# Side-chain substitutions in a minibinder against a Flavobacteriales protein-tyrosine-phosphatase

The target, a protein-tyrosine-phosphatase from Flavobacteriales, has the sequence: MTTPSYKILTVCLGNICRSPIAHGLVEHHANSMGITVEVDSAGTIGAHSGNAPDSRSIEIMARHGIDISNQKSRKFKLDDFGYYDLILVMDRSNYEDVVSLARDEDEVSRVKMVISDQDVPDPYYGEADGFKLVYDMLNREIPVWLGGLGR

The starting binder, 77 residues long, has the sequence: QLLPFPEIRARLVEGIAPFISERDRRFFLLLNERNFARQFTNAVKHLAAEHPGHAARLRALLRRVQRWRRAARRARQ

A model of the two together, with the target as the first chain:
């Protein structure tokens, strides 16, 4: 690999439901589009650190041919601001938690809501179709982000 | 008297503790005020649907968190 990779971090609250789906979709679509990216995911809290994604997230992704089962959750850390070019958060509460840790406006500017005017809802305490909704929202938006890299 | 957030959080979590795992209990106790209000509300709505015989008691916890939040906003203004 001679081309510098663009570095993307996906972030939600616990890093077991939403950001793992976003992580897998970034990998999937970047590969299909011929875009070189490095991607990881994190949570604004570390309560699930070391765990695989929620089995329902694994299921919805597997239904679409994408295996996320080897991902491990982790907490967002300050060094992530310096490492990642784009930090995609799932909802406004994630945004506020991450930017509260930012040390300057450059770090704030790296943090973007994946859908600028809408939360991706947390499906943890919902019906199974909440995971399909999260998948559909993220699958729609992530190719747009990837198509805009470097612009 | 307005309880400090960590104290009201602990009391509300105890109200749902019989219905959730120890892992989920610990998760709730790590949440800041904003995240707690959203996550606790979602959990109680879910648990009330799963446990109809306890639904009234569970929904009373929603009213308690909302009253606390309104009082906390007024105290900061």
């Amino acid at each position: 690999m001679t081309t510098p990779s663009y570095k993307i971090l996906t972030v939600c609250l616990g890093n077991i439901c939403r950001s793992p789906i976003a992580h897998g979709l970034v990998e999937h679509h970047a590969n299909s589009m011929g875009i070189t990216v490095e991607v990881d995911s994190a949570g604004t809290i570390g309560a699930h650190s070391g765990n695989a994604p929620d089995s329902r997230s694994i299921e919805i992704m597997a239904r679409h041919g994408i295996d996320i089962s080897n991902q491990k959750s982790r907490k967002f850390k300050l060094d992530d601001f310096g490492y990642y070019d784009l930090i995609l958060v799932m909802d406004r509460s994630n945004y506020e938690d991450v930017v509260s840790l930012a040390r300057d406006e450059d770090e704030v500017s790296r943090v973007k809501m994946v859908i600028s005017d809408q939360d991706v809802p947390d499906p943890y305490y919902g019906e199974a179709d909440g995971f399909k909704l999260v998948y559909d929202m993220l699958n729609r938006e992530i190719p747009v982000w990837l198509g805009g890299l470097g612009r | 008297q307005l309880l400090p957030f960590p104290e009201i959080r602990a009391r509300l979590v105890e109200g749902i503790a019989p219905f959730i795992s120890e892992r989920d209990r610990r998760f709730f106790l790590l949440l800041n005020e904003r995240n707690f209000a959203r996550q606790f509300t979602n959990a109680v709505k879910h648990l009330a649907a799963e446990h109809p015989g306890h639904a009234a008691r569970l929904r009373a916890l929603l009213r308690r968190v909302q009253r606390w939040r309104r009082a906390a906003r007024r105290a900061r203004q």

The site on the target comprises loop residues, including Leu13, Ile45 to His48, Asp122, Tyr124 and Tyr125, and the helical residues Ser93, Glu96 and Asp97. The binder faces it with its second and third helices and their connecting loop. All structures and effects on binding are computational judgements of a modelled interface, not measurements. Each design modifies the best binder so far, called the template, and is compared with it.

## Ser35 and Phe46

The first design has serine in place of Asn35, which packs against target Leu13 and hydrogen-bonds to Ser93 and Asp97, and phenylalanine in place of His46, which lies against target Tyr125 and bonds to its backbone. Predicted affinity falls. Phe46 keeps the packing without the bond, while Ser35, probably too short, scarcely reaches its partners.

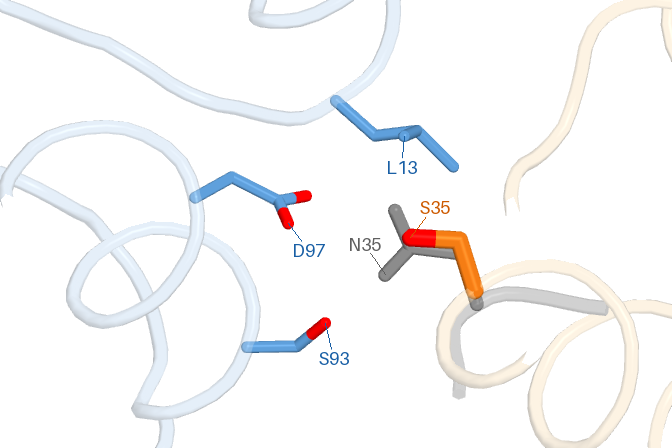
Serine in place of Asn35 (old side chain gray, new orange), with target Leu13, Ser93 and Asp97 in blue. Dashes in these pictures mark polar contacts in a single prediction; the text follows the consensus of the predictions, so the two can differ.

## Met27 and Glu30

Methionine in place of Phe27 removes a ring touching target Leu13, Ile45, Ala47 and His48; glutamate in place of Leu30 alters another contact with Ala47. The predicted outcome is a gain of affinity, and this design becomes the template. Met27 touches only Ala47, but Glu30 packs along target Ile45 to Ala47 and hydrogen-bonds to the Gly46 and Ala47 backbone, while binder Leu31 gains Ile45. A carboxylate suits exposed backbone amides, which may explain the gain, although neither substitution is tested alone.

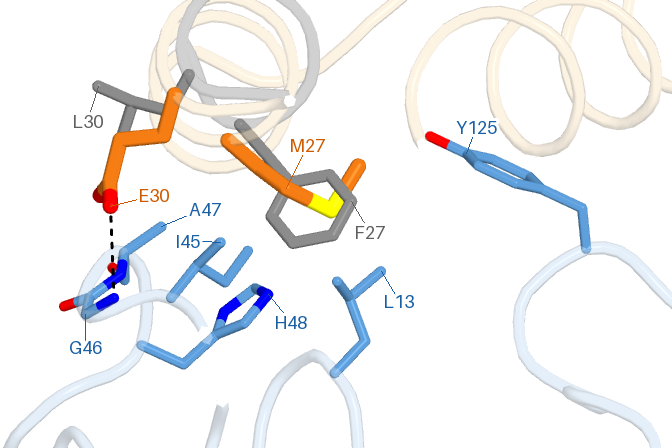
Met27 and Glu30 beside target Leu13 and Ile45 to His48.

## Lys34 and Met38

Lysine in place of Arg34 changes a residue that bonds to the side chain and backbone of target Ser93 and forms salt bridges with Glu96 and Asp97. Methionine in place of Arg38 changes one that now only grazes target Asp119. The pair is a predicted setback. Lys34 retains the salt bridges but loses the backbone bond and packing, suggesting that arginine's broad guanidinium offers more than charge. Met38 merely brushes Ser93.

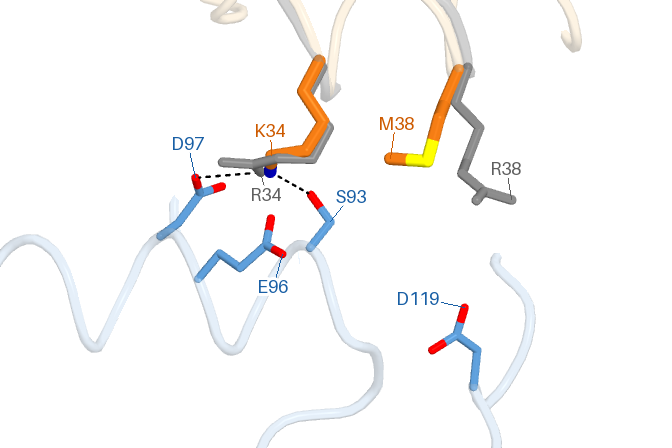
Lys34 and Met38 with target Ser93, Glu96, Asp97 and Asp119.

## Tyr23, Ser27 and Ile43

This design has tyrosine in place of Arg23, serine in place of Met27 and isoleucine in place of Ala43, residues resting on target His48, Ala47 and Tyr125, respectively. Modelled binding is far worse than the template's. No reliable bound arrangement emerges, so lost packing at 27 and crowding at 43 remain conjectures.

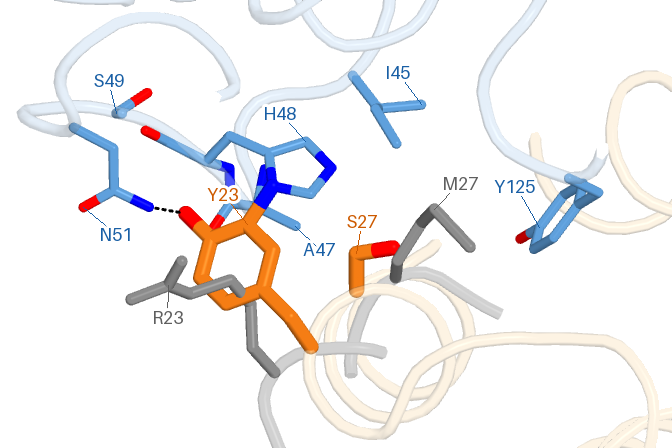
Tyr23 and Ser27 near target Ile45, Ala47, His48 and Asn51.

## Glu24, Asp28 and Asp34

Glutamate in place of Asp24, which hydrogen-bonds to target Tyr124 and Tyr125, accompanies aspartate in place of both Phe28, which packs on Tyr125, and Arg34, the partner of target Glu96 and Asp97. The interface is expected to become much weaker. The binder cannot be placed with confidence; plausibly, Asp34 repels the target's acids and Asp28 forfeits aromatic packing.

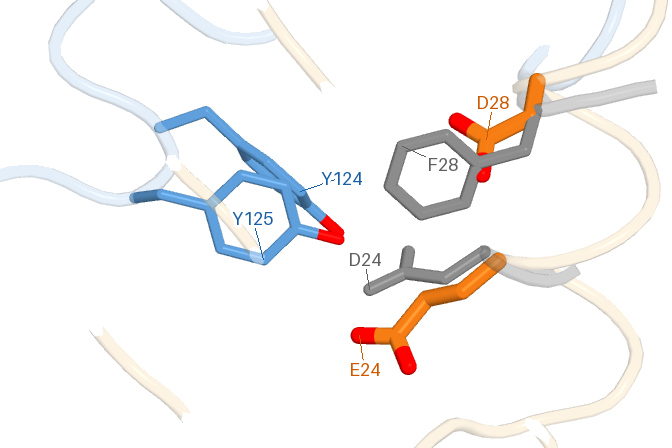
Glu24 and Asp28, laid onto the template's pose, with target Tyr124 and Tyr125.

## Phe27, Gly30 and Met38

Phenylalanine returns in place of Met27, beside target Ala47, with glycine in place of Glu30, which holds that loop's backbone, and methionine in place of the lightly engaged Arg38. This binder is predicted to bind far less tightly, and its position is uncertain. Since the starting binder accommodates Phe27, suspicion falls more on glycine, which removes the carboxylate and tends to destabilize helices.

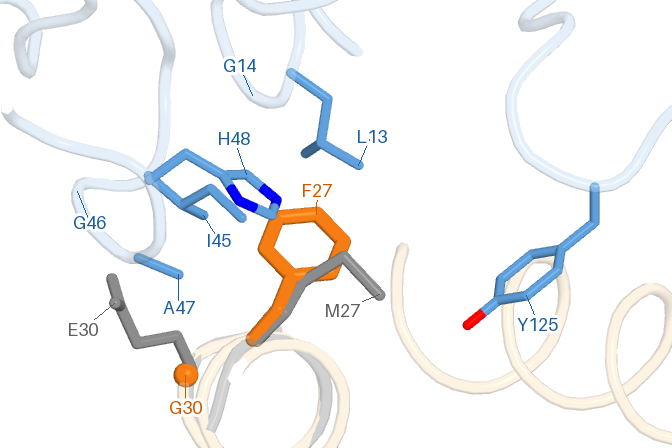
Phe27 and Gly30, overlaid on the template's pose, near target Ile45 to His48.

## Ser35, Glu38 and Asn46

Here serine in place of Asn35, the link to target Leu13, Ser93 and Asp97, joins glutamate in place of Arg38, near target Asp119, and asparagine in place of His46, against target Tyr125. Computed affinity falls sharply. Glu38 gains a hydrogen bond to Ser93, but Ser35 and Asn46 make only glancing contacts, and the added negative charge probably suits this acidic surface poorly.

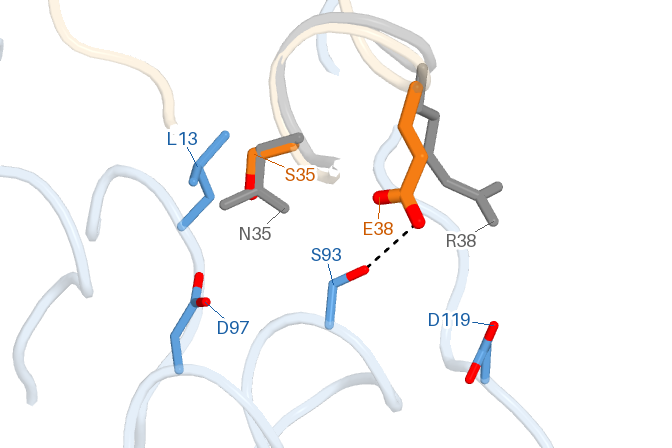
Ser35 and Glu38 with target Leu13, Ser93, Asp97 and Asp119.

## Asp32 and Asp35

Aspartate goes in place of both Asn32 and Asn35, each hydrogen-bonded to target Asp97. A large loss of affinity is predicted. Asp35 still engages target Leu13 and Ser93, but both new carboxylates sit near Asp97 without bonding to it. As shape scarcely changes, repulsion and the loss of amide donors are the likely causes.

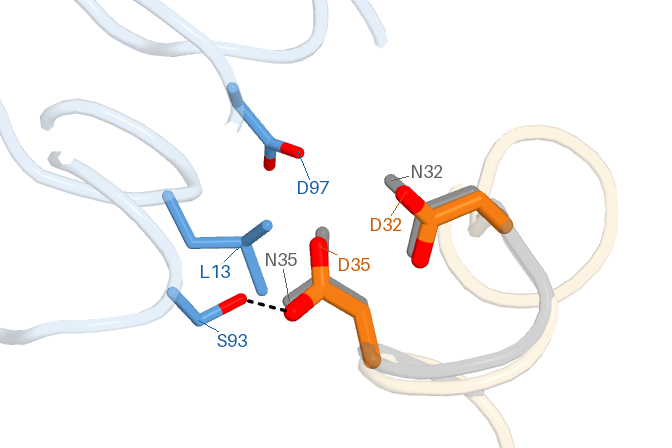
Asp32 and Asp35 with target Leu13, Ser93 and Asp97.

## Val39 and Arg43

Valine in place of Gln39 removes an amide that packs against target Leu13 and bonds to Asp122; arginine in place of Ala43 enlarges a contact with target Tyr125. Together they are a major setback in the prediction. Both new residues lie against Tyr125, but Gln39's contacts disappear, as does binder Asp24's bond to Tyr125. Arginine's bulk may disturb the fit around that ring.

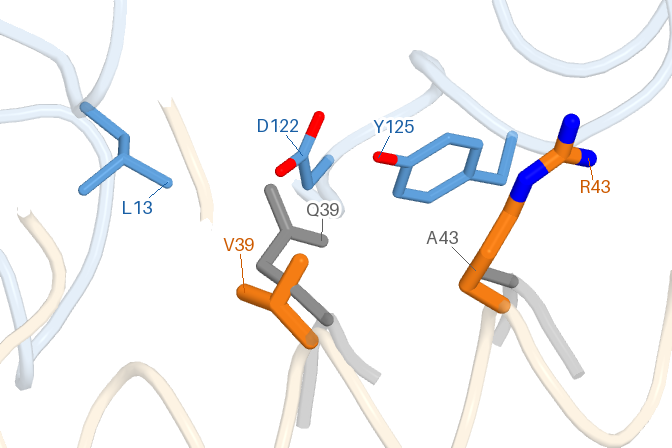
Val39 and Arg43 with target Leu13, Asp122 and Tyr125.

## Leu28 and Asn34

The next design has leucine in place of Phe28, against target Tyr125, and asparagine in place of Arg34, against target Ser93, Glu96 and Asp97. Predicted binding is worse than the template's. Leu28 hardly meets Tyr125 and Asn34 only skims Glu96. Both seem too short, and asparagine cannot form salt bridges.

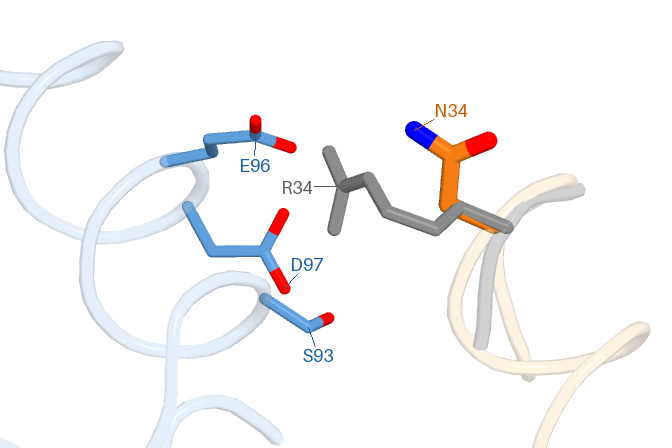
Asn34 with target Ser93, Glu96 and Asp97.

## Tyr23, Trp24 and Tyr43

Tyrosine goes in place of Arg23, which touches target His48, tryptophan in place of Asp24, which bonds to target Tyr124 and Tyr125, and tyrosine in place of Ala43, also against Tyr125. The modelled interface becomes much weaker. Without a dependable bound structure, crowding by the rings is only a possible explanation.

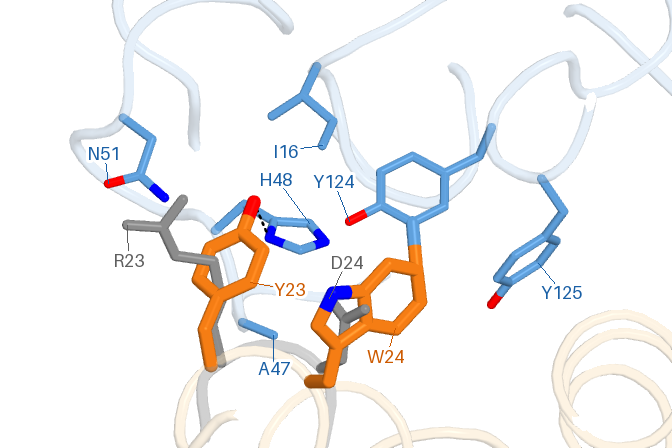
Tyr23 and Trp24 near target His48, Asn51, Tyr124 and Tyr125.

## Asn31, Asp32 and Pro34

Asparagine in place of Leu31, which covers target Leu13 and Ile45, comes with aspartate in place of Asn32 and proline in place of Arg34, both partners of target Asp97. This binder is expected to bind much less tightly, and no convincing complex forms. Lost hydrophobic contact, repulsion and lost salt bridges could all contribute.

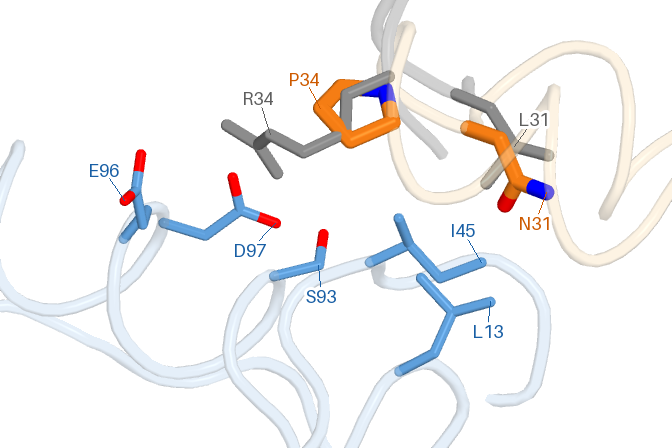
Asn31 and Pro34 with target Leu13, Ile45, Ser93, Glu96 and Asp97.

## Glu24 and Phe31

Glutamate in place of Asp24 lengthens the partner of target Tyr124 and Tyr125, and phenylalanine in place of Leu31 enlarges the residue on target Leu13 and Ile45. Predicted affinity falls. Phe31 keeps both contacts, while Glu24 bonds only to Tyr124; binder Glu30 trades packing on target Ala47 for a salt bridge with Lys75. The larger ring may shift the fit, but the contacts do not settle this.

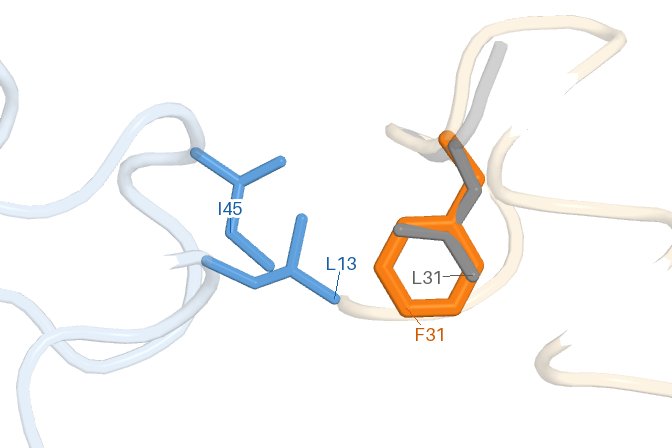
Phe31 with target Leu13 and Ile45.

## Ser17, Glu24 and Phe46

Serine in place of Ala17, which has no steady target contact, joins glutamate in place of Asp24, bonded to target Tyr124 and Tyr125, and phenylalanine in place of His46, against Tyr125. The predicted outcome is a gain of affinity, making this the new template. Glu24 bonds to both tyrosines, Phe46 packs against Tyr125, and binder Arg23 gains packing on target Asn51; Ser17 remains disengaged. These modest differences do not identify a cause. Glu24 and Phe46 each appear in earlier designs that fare worse, so accompanying substitutions probably matter.

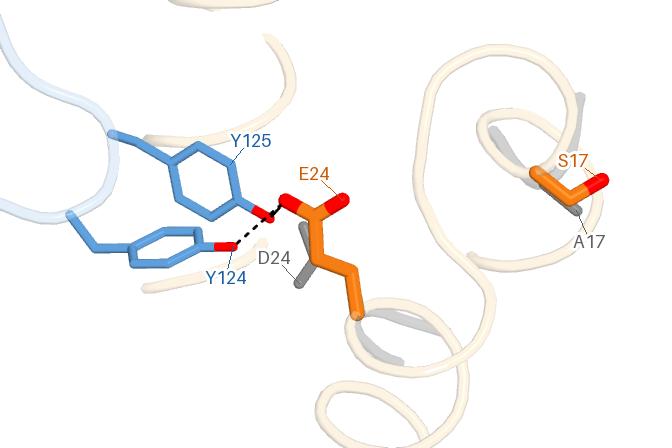
Glu24 and Ser17, shown with target Tyr124 and Tyr125.

## Asp24, Lys38 and Gln42

Aspartate returns in place of Glu24 at the target tyrosines, with lysine in place of Arg38, which brushes target Asp91 and Ser93, and glutamine in place of Asn42, which rests on target Tyr125. The combination is a predicted setback. Asp24 keeps its partners, Lys38 forms salt bridges with target Asp91 and Asp119, and Gln42 bonds to the Asp122 backbone. These gains may be outweighed as Gln42 leaves Tyr125 and binder Arg23 loses Asn51.

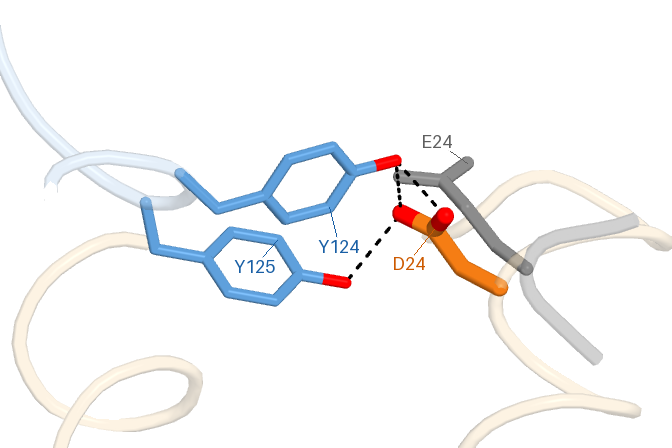
Aspartate in place of Glu24, with target Tyr124 and Tyr125.

## Val2, Pro21 and Gln42

Valine in place of Leu2 and proline in place of Ser21 alter loop residues without steady target contacts, while glutamine in place of Asn42 alters a neighbour of target Tyr125. Computed binding is worse than the template's. Gln42 still packs on Tyr125, but binder Arg23 loses target His48 and Asn51, perhaps because the nearby proline reshapes the approach to the second helix.

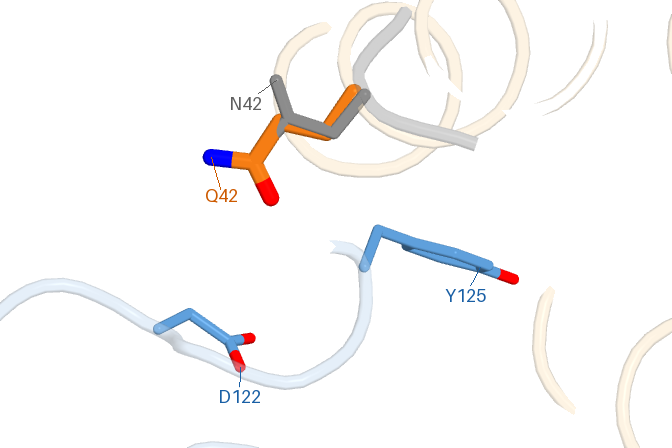
Gln42 with target Asp122 and Tyr125.

## Glu23, Ser35 and Ile39

Glutamate goes in place of Arg23, at target His48 and Asn51, serine in place of Asn35, at target Leu13, Ser93 and Asp97, and isoleucine in place of Gln39, at target Leu13 and Asp122. The interface is predicted to weaken. Glu23 bonds to both its partners, but Ser35 retains only Ser93 and Ile39 only Leu13. Losing the bonds to the target's aspartates is the likelier cost.

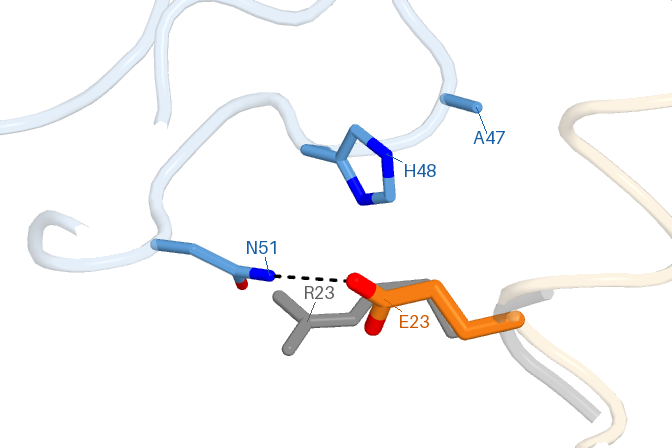
Glu23 with target Ala47, His48 and Asn51.

## Phe27, Ala30 and Ser35

Phenylalanine in place of Met27, on target Ile45 and Ala47, accompanies alanine in place of Glu30, which engages that loop and target Lys75, and serine in place of Asn35, which bridges target Ser93 and Asp97. This binder is expected to bind far less tightly. Its placement is unreliable, plausibly because polar anchors on separate parts of the site vanish together.

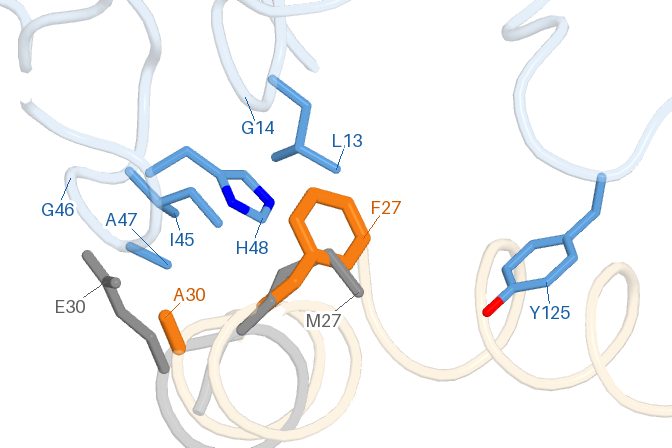
Phe27 and Ala30 near target Leu13 and Ile45 to His48.

## Asp24 and Gln42

This design has aspartate in place of Glu24, bonded to target Tyr124 and Tyr125, and glutamine in place of Asn42, against Tyr125. Predicted affinity falls. Asp24 preserves its contacts, but Gln42 only grazes target Asp122 and Tyr125, and binder Arg23 again loses Asn51. Every design with Gln42 shares that loss, which implicates the longer amide without isolating it.

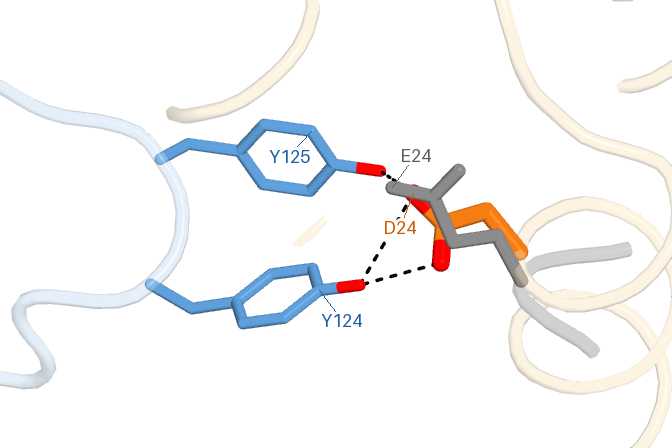
Asp24 beside target Tyr124 and Tyr125.

## What the target wants from a binder

The best design carries Ser17, Glu24, Met27, Glu30 and Phe46, with a confidently modelled interface and better predicted binding than the starting binder. Its sequence is: QLLPFPEIRARLVEGISPFISERERRMFLELNERNFARQFTNAVKFLAAEHPGHAARLRALLRRVQRWRRAARRARQ

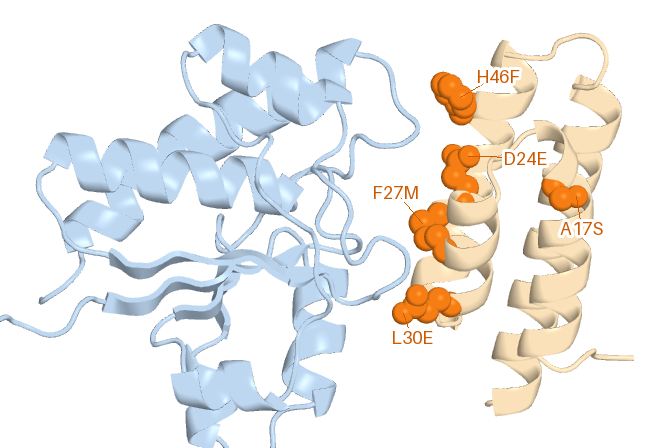
The final complex, target pale blue and binder pale orange, with side chains that differ from the start as orange spheres.

Because substitutions always come in groups, preferences at single positions are inferences. Facing the target's acidic residues, the predictions favor hydrogen-bond donors on the binder: Arg34 and Asn35 at Ser93 and Asp97, Asn32 at Asp97, and Gln39 at Asp122. Along the target's Ile45 to Asn51 loop, they favor Glu30 to accept backbone hydrogen bonds, nonpolar Met27 and Leu31 for packing, and Arg23 reaching His48 and Asn51. Around target Tyr124 and Tyr125, they favor a carboxylate at binder position 24, rings at 28 and 46, and compact Asn42 and Ala43.

The predictions argue against acids at binder positions 32, 34 and 35, against shortening residues 30, 34 or 35, and against bulk at 43. Extra salt bridges from position 38 do not by themselves ensure better predicted binding.